Mutations at the interface between a nanobody and a ribonuclease P protein

The surface covered by the nanobody combined an exposed hydrophobic patch, the edges of β-strands and a border rich in lysine and arginine. It belonged to the protein component of ribonuclease P from an unclassified member of the Enterobacteriaceae. No binding was measured, and every structure and outcome described here came from computational prediction.

Target sequence: MFSFNLTKNKRLITSDFNLIFKKSNKLNNLYFTILNKKNKIQYSRIGIIISKKIVRKIYIRNRFKRIIREYFRLNQYYFLNRDYIIILNNKNVLKINTFYFKRYLKNIWSSFKKKI

Starting nanobody sequence: QVQLQESGGGLVQAGGSLRLSCAASGSIKVMVFAGWYRQAPGKEREQVAGILGHDHTEYADSVKGRFTISRDNDTVYLQMNSLKPEDTAVYYCAALYAENPDDDDADEYWGQGTQVTVSS

In silico complex, binder last:
Amino acid sequence: MFSFNLTKNKRLITSDFNLIFKKSNKLNNLYFTILNKKNKIQYSRIGIIISKKIVRKIYIRNRFKRIIREYFRLNQYYFLNRDYIIILNNKNVLKINTFYFKRYLKNIWSSFKKKI
Amino acid sequence: QVQLQESGGGLVQAGGSLRLSCAASGSIKVMVFAGWYRQAPGKEREQVAGILGHDHTEYADSVKGRFTISRDNDTVYLQMNSLKPEDTAVYYCAALYAENPDDDDADEYWGQGTQVTVSS
Repeated sequence: MFSFNLTKNKRLITSDFNLIFKKSNKLNNLYFTILNKKNKIQYSRIGIIISKKIVRKIYIRNRFKRIIREYFRLNQYYFLNRDYIIILNNKNVLKINTFYFKRYLKNIWSSFKKKI
Repeated sequence: QVQLQESGGGLVQAGGSLRLSCAASGSIKVMVFAGWYRQAPGKEREQVAGILGHDHTEYADSVKGRFTISRDNDTVYLQMNSLKPEDTAVYYCAALYAENPDDDDADEYWGQGTQVTVSS
């Protein structure tokens, strides 16, 4: 029985970040970049990077992280089993509401959905 | 704090080459992105080249095929070939570091700049 909780082992650590930054696949849309790499485990893991210069207020960064983690938590078993890093590095993200934020978030992960 | 220091600027004849270096000190964080930027007198600062991680590069159209960005851990390079007088500018390196993998926030740091002058 799988769990929708985002447990500690489903978050990337520094060594995993370094491996992905060394070599990975990249996709991007208007607001997000996703780096990803095949892993050898039976589940996906997530890391999130948000620039303080682009999103200066910590409560906004924390809100964005919560939305991204919630989307991953609820959809993780529909994605290919990979390690993912989501990078938010476009200042214009502050000009869109939560509805469009979520649409671009779903869009960046759409290429990684498992086939039925 | 991270400090970035550029080197390798100078005076060169058109058609010549320069190699800029950007060394980071004081960092134990992961360098997520690094870029080279330039500003000519009376012009706005523009990105010349960028590298995401170690393997994803991008270039301004004006330098494609002539400039190459590369990275060795925390040192970033810009190889500039076939230099033109219009490449004359102050060149800056900048890098985005992850502060804490568990917190996933990133900070941007800038160097002080190095002058590149291309004579005709």

Residues were numbered sequentially along each chain, not by an antibody scheme. In the starting model, the binder's CDR1 rested on target Phe21 and Ile49, while CDR2 lay along target residues 21 to 26 and reached Leu35 and Ile87. CDR3 touched target Thr14 and Phe17, paired its backbone with Ile50 and Lys52, and formed salt bridges with Lys52, Lys53, Arg61, Lys65 and Arg69. Each round introduced mutations into the running best, initially this starting nanobody.

In round 1, Asp104→Glu was predicted to be beneficial for binding the target. Like the aspartate, the glutamate packed against target Ile48 and Lys65, shared a backbone hydrogen bond with Ile50 and formed a salt bridge with Arg69. The unchanged contacts did not explain the gain, although a longer side chain may have reached the arginine with less strain. The variant became the running best.

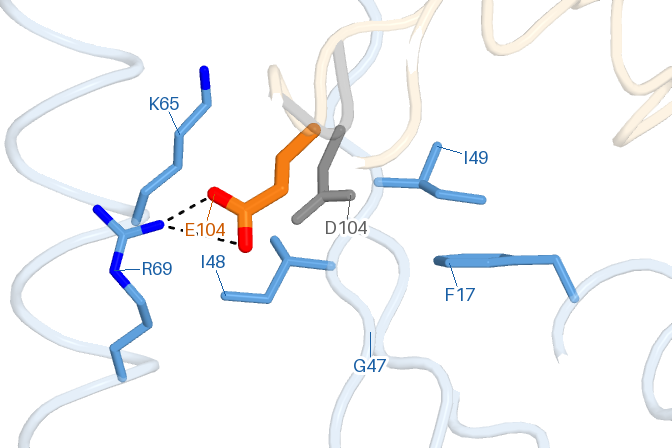
Asp104→Glu near target Ile48, Lys65 and Arg69, with the old side chain in gray, the new one in orange and target residues in blue. Each close-up shows one of several predicted models, with close polar atoms joined by dashes; some don't hold up in repeat predictions, and the text doesn't count them.

In round 2, the variant carrying His54→Tyr and Ala98→Leu looked, in the model, like a far better binder than the running best. Tyr54 kept the backbone pairing with target Phe21 and the packing on Lys22, but lacked the histidine's additional hydrogen bond to the Phe21 backbone. Ala98 had made no consistent contact, whereas Leu98 reached target Phe17 and Ile49. Covering these hydrophobic side chains plausibly helped, though neither mutation was tested alone. Both were carried forward.

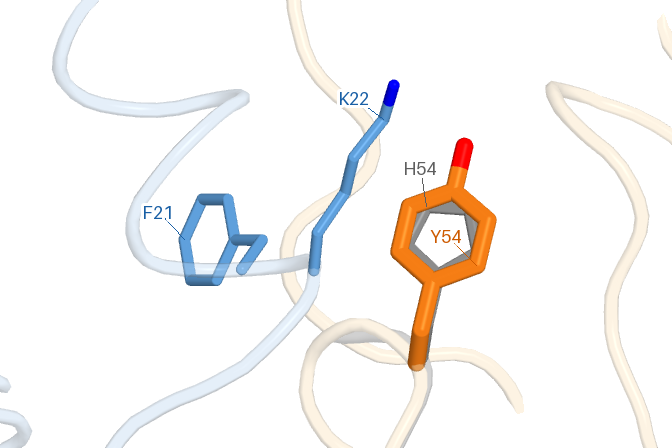
His54→Tyr beside target Phe21 and Lys22.

In round 3, the complex with Val30→Asp, Leu52→Val and Leu98→Ile was expected to hold far less tightly than that of the running best. No reliable binding arrangement emerged. The original residues had all covered hydrophobic groups on the target: Val30 at Phe21, Leu52 at Leu35 and Ile87, and Leu98 at Phe17 and Ile49. A charge beside Phe21 or the altered shape of either leucine position could have been responsible. The variant was discarded.

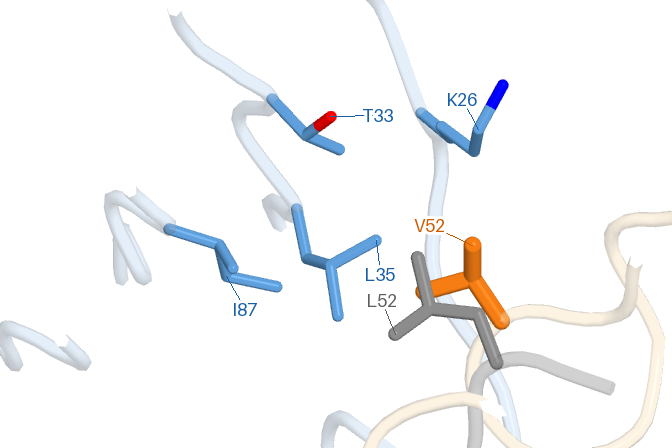
Leu52→Val near target Lys26, Leu35 and Ile87.

In round 4, the prediction suggested that the variant with Leu52→Val, Pro101→Leu and Asp102→Tyr bound far less strongly than the running best. The shorter Val52 retained target Leu35 but lost Lys26 and Ile87, and nearby binder Asp55 lost its hydrogen bond to the Ser24 backbone. Leu101 met target Ile13 instead of Thr14 and Phe17, while position 102 exchanged a glancing contact with Arg11 for one with Arg69. Both loops appeared to fit less well, and none of the mutations was kept.

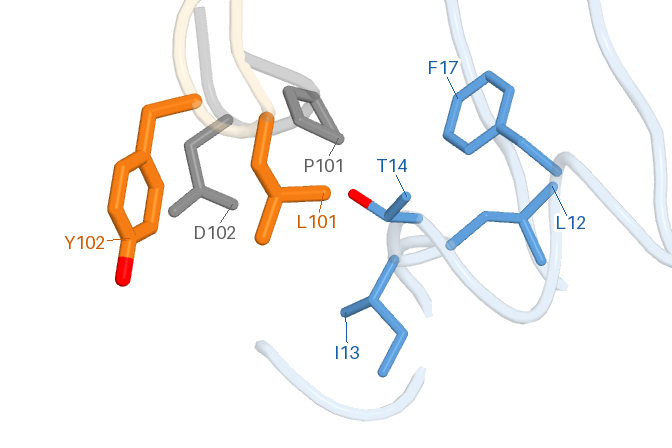
Pro101→Leu and Asp102→Tyr near target Ile13, Thr14 and Phe17.

In round 5, the combination of Val30→Ile, His56→Asp and Leu98→Ile was computed to be highly detrimental to binding. Ile30 added target Thr14 and Phe17 to its Phe21 contact, and Ile98 touched the same residues as leucine had. Asp56 gained a salt bridge with target Lys26 but gave up the histidine's hydrogen bonds to Ser24. Binder Asp55 also let go of Ser24, and Leu52 of Leu35. The new charge pair may not have compensated for a loosened CDR2, although the mutations were not separated. The running best was unchanged.

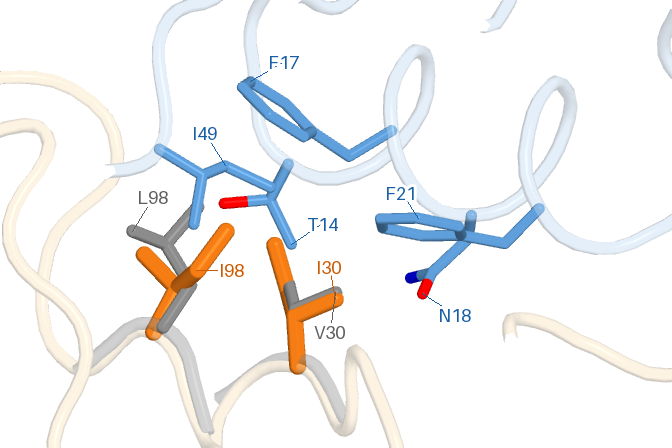
Val30→Ile and Leu98→Ile near target Thr14, Phe17, Phe21 and Ile49.

In round 6, the variant with Leu52→Trp, Leu96→Ser and Ala106→Trp was modelled as a far worse binder than the running best. The complex could not be placed with confidence. Leu52 had fitted against target Lys26, Leu35 and Ile87, Leu96 against Ser51, and Ala106 had paired its backbone with Ile50 and Lys52. Either tryptophan may have been too bulky for its site, and serine offered less packing surface. The set was dropped.

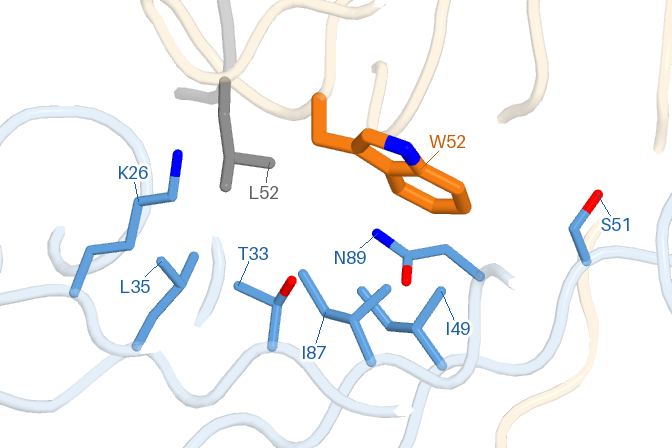
Leu52→Trp near target Lys26, Leu35 and Ile87.

In round 7, the Val32→Phe complex was predicted to be less tight than that of the running best. This CDR1 position touched target Phe21 and Ile49 before and after the mutation, so the ring gained no new partner. Packing on target Ser51 passed from binder Leu96 to Ala106, suggesting that the extra volume shifted CDR3. Valine was retained.

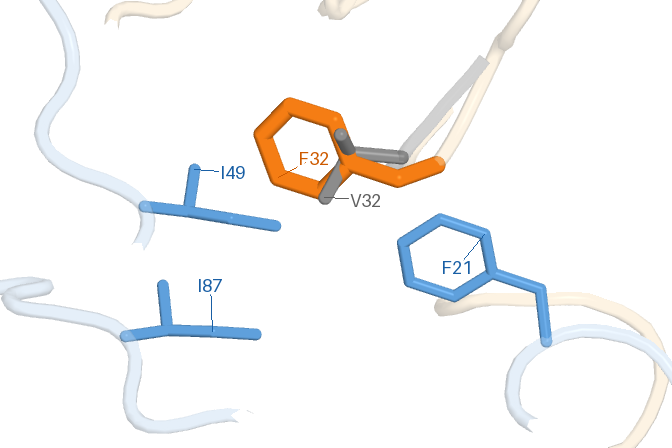
Val32→Phe near target Phe21, Ile49 and Ile87.

In round 8, the variant with Tyr54→Ile, Leu96→Tyr and Leu98→Tyr seemed, by prediction, to bind far less strongly than the running best. It yielded no dependable pose. The two CDR3 tyrosines may have crowded target Ser51, Phe17 and Ile49, where the leucines had sat, and the β-branched isoleucine may have disturbed the backbone pairing with Phe21. These mutations were set aside.

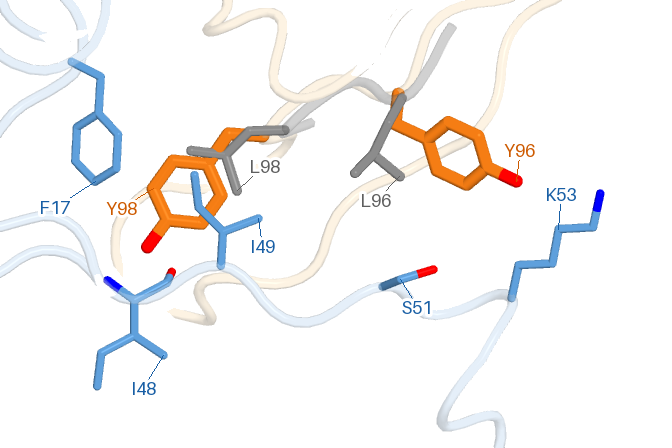
Leu96→Tyr and Leu98→Tyr near target Phe17, Ile49 and Ser51.

In round 9, Leu96→Met was predicted to be roughly neutral for binding. Leucine had packed against target Ser51, whereas the similarly sized but more flexible methionine only grazed it. That contact therefore appeared to contribute little. The running best kept its leucine.

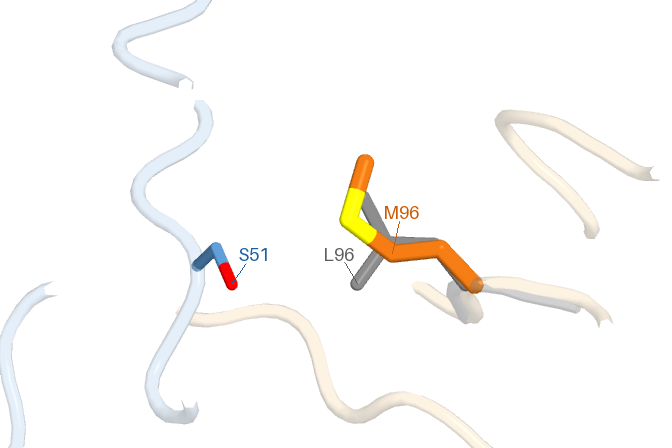
Leu96→Met beside target Ser51.

In round 10, the variant with Val32→Trp, Gly53→Val and Asp105→Tyr looked like a far worse binder in the computation. No credible complex was obtained. Tryptophan enlarged a position facing target Phe21 and Ile49 where phenylalanine had already been unfavorable, and valine added a side chain where glycine had skimmed Phe21. Tyrosine removed the charge that had paired with target Arg61 and Lys65. Any of these could have contributed, and none was adopted.

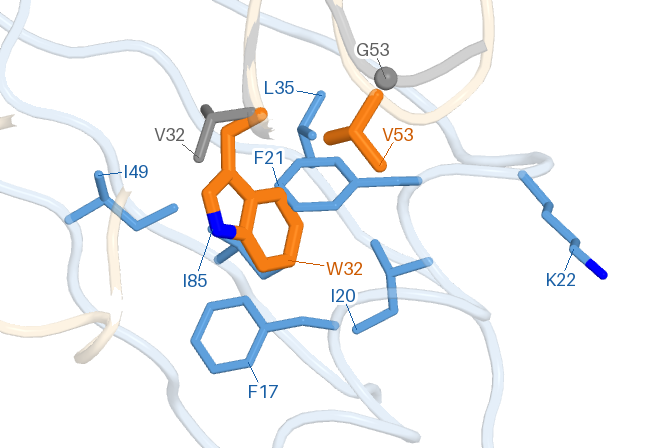
Val32→Trp and Gly53→Val, laid onto the earlier design's pose, near target Phe17, Phe21 and Ile49.

In round 11, the complex with Val30→Ile, Asp55→Glu and Pro101→Val was expected to be tighter than that of the running best. Ile30 again extended from target Phe21 to Thr14 and Phe17, while Val101 kept Phe17 but lost Thr14. Glu55 preserved the aspartate's packing on target Lys23 and its hydrogen bond to the Ser24 backbone. Wider coverage of the hydrophobic patch was a plausible but unisolated cause, and the result suggested that Ile30 had not driven the loss in round 5. All three mutations entered the running best.

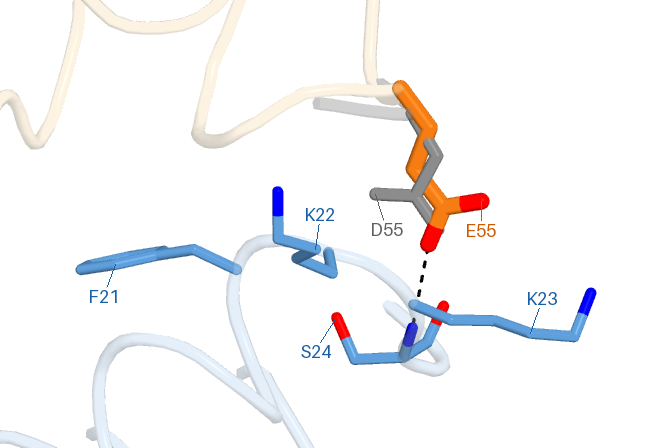
Asp55→Glu beside target Lys23 and Ser24.

In round 12, the model indicated that the variant with Tyr54→Asp, Asp102→Lys and Ala106→Leu bound far less strongly than the running best. Asp54 kept the contacts with target Phe21 and Lys22, and Lys102 kept a backbone hydrogen bond to Arg11, although it brought positive charge to a basic surface. Leu106 packed on target Ile49 and Ser51 but lost the backbone bonds to Ile50 and Lys52. Binder Glu104 also lost its bond to Ile50, and Asp105 its packing on Lys52, suggesting that CDR3 had lifted from the target strand. The variant was not kept.

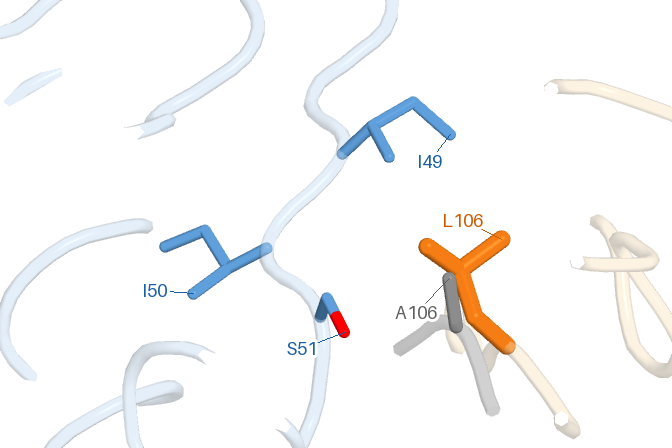
Ala106→Leu near target Ile49, Ile50 and Ser51.

In round 13, Leu98→Trp, Asp105→Tyr and Ala106→Val together were predicted to be severely detrimental to binding. The model gave no trustworthy placement. Tryptophan may have overfilled the space at target Phe17 and Ile49, tyrosine could not replace the salt bridges to Arg61 and Lys65, and valine added bulk where the backbone had paired with Ile50 and Lys52. The running best stood.

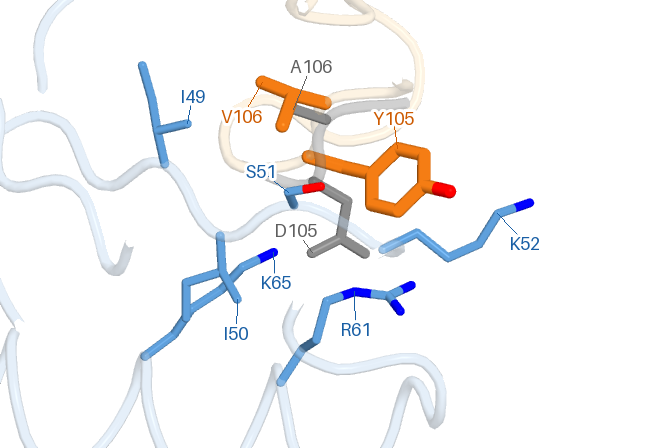
Asp105→Tyr and Ala106→Val near target Ile50, Lys52, Arg61 and Lys65.

In round 14, the variant with Phe33→Tyr, Glu55→Asp and Glu108→Asp was modelled as neither a better nor a worse binder than the running best. Binder position 33 still made no consistent contact, and Asp55 held target Lys23 and Ser24 as glutamate had. Asp108 lost the salt bridge to target Lys53 but packed against it and hydrogen-bonded to Ser51. Binder Glu104 moved its backbone hydrogen bond from Ile50 to Lys65, and Tyr54 stopped packing on Phe21. These exchanges apparently balanced out, and the mutations were not retained.

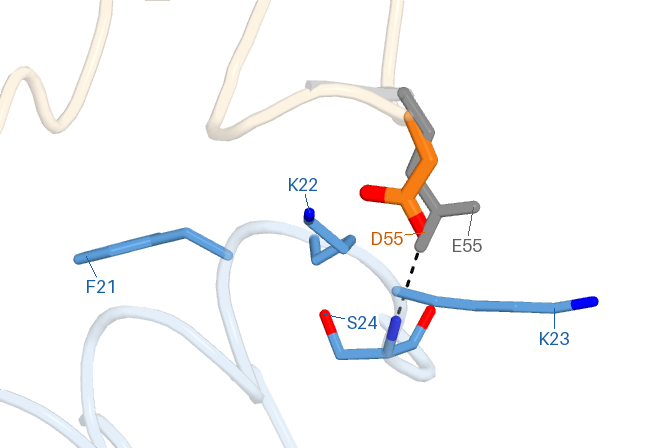
Glu55→Asp beside target Lys23 and Ser24.

In round 15, the Met31→Leu complex was computed to be about as tight as that of the running best. Both side chains only brushed target Phe21, consistent with a peripheral role for this CDR1 position. The shifts at binder Tyr54 and Glu104 from round 14 recurred, again without evident cost. Methionine stayed.

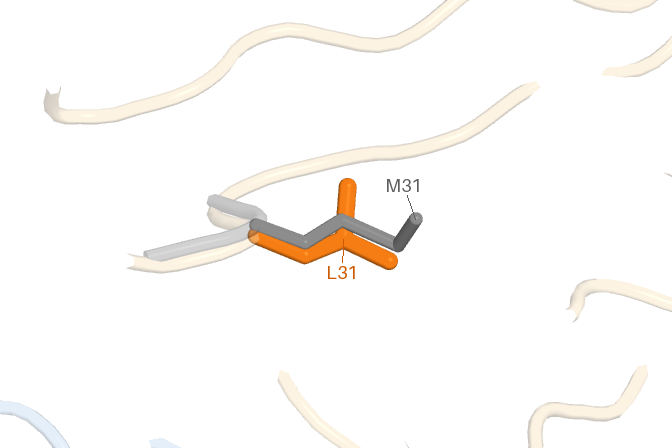
Met31→Leu, with no target residue close enough to be drawn.

In round 16, the Ile30→Gly variant appeared in the prediction to bind less strongly than the running best. Isoleucine had covered target Thr14, Phe17 and Phe21, whereas glycine made no lasting contact. This single mutation supported a role for hydrophobic packing at position 30, though added loop flexibility may also have mattered. Isoleucine was retained.

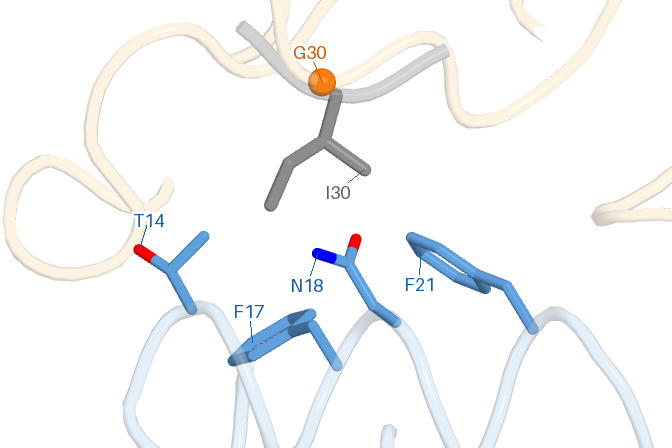
Ile30→Gly near target Thr14, Phe17 and Phe21.

In round 17, the combination of Gly53→Trp, Val101→Thr and Asp107→Pro was predicted to be very harmful to binding. No convincing pose was found. Tryptophan may have lacked room beside target Phe21, and threonine put a hydroxyl where valine had met Phe17. Proline replaced an acidic residue lying against target Lys52 and may have distorted the adjacent backbone pairing. The variant was rejected.

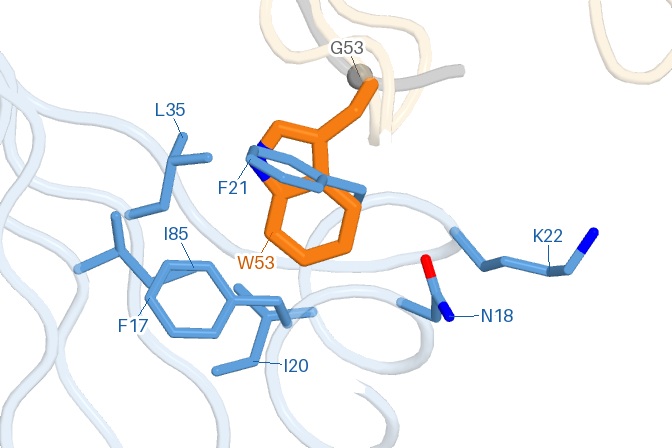
Gly53→Trp, laid onto the earlier design's pose, near target Phe17, Phe21 and Lys22.

The best design overall was that of round 11, carrying Val30→Ile, His54→Tyr, Asp55→Glu, Ala98→Leu, Pro101→Val and Asp104→Glu. It was predicted to bind far better than the starting nanobody, and its interface was modelled with confidence.

Final nanobody sequence: QVQLQESGGGLVQAGGSLRLSCAASGSIKIMVFAGWYRQAPGKEREQVAGILGYEHTEYADSVKGRFTISRDNDTVYLQMNSLKPEDTAVYYCAALYLENVDDEDADEYWGQGTQVTVSS

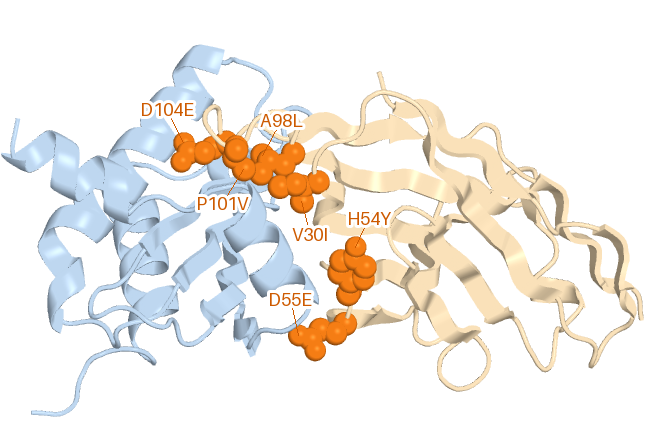
The final complex, with the target in pale blue, the binder in pale orange and the side chains that differ from the start as orange spheres.

The predictions favored medium-sized aliphatic side chains on the hydrophobic target surface: binder Ile30, Val32, Leu98 and Val101 over Phe17, Phe21 and Ile49, and Leu52 against Leu35 and Ile87. They also favored intact hydrogen bonding along the target backbone, from binder Tyr54 to Phe21, from Glu55 and His56 to Ser24, and from a small Ala106 to Ile50 and Lys52. The basic border was best matched by acidic residues, with binder Glu104 at Arg69 and Asp105 at Arg61 and Lys65. Conservative changes were tolerated at binder positions 31 and 96, and jointly at 33, 55 and 108.

The clearest changes to avoid, from single mutations, were removing the side chain at binder position 30 and placing an aromatic ring at 32. Enlarging Gly53 or Ala106, replacing Leu52, His56 or Leu98, and removing the charge of Asp105 always accompanied large predicted losses, but were tested only in combinations, so their individual costs remained uncertain.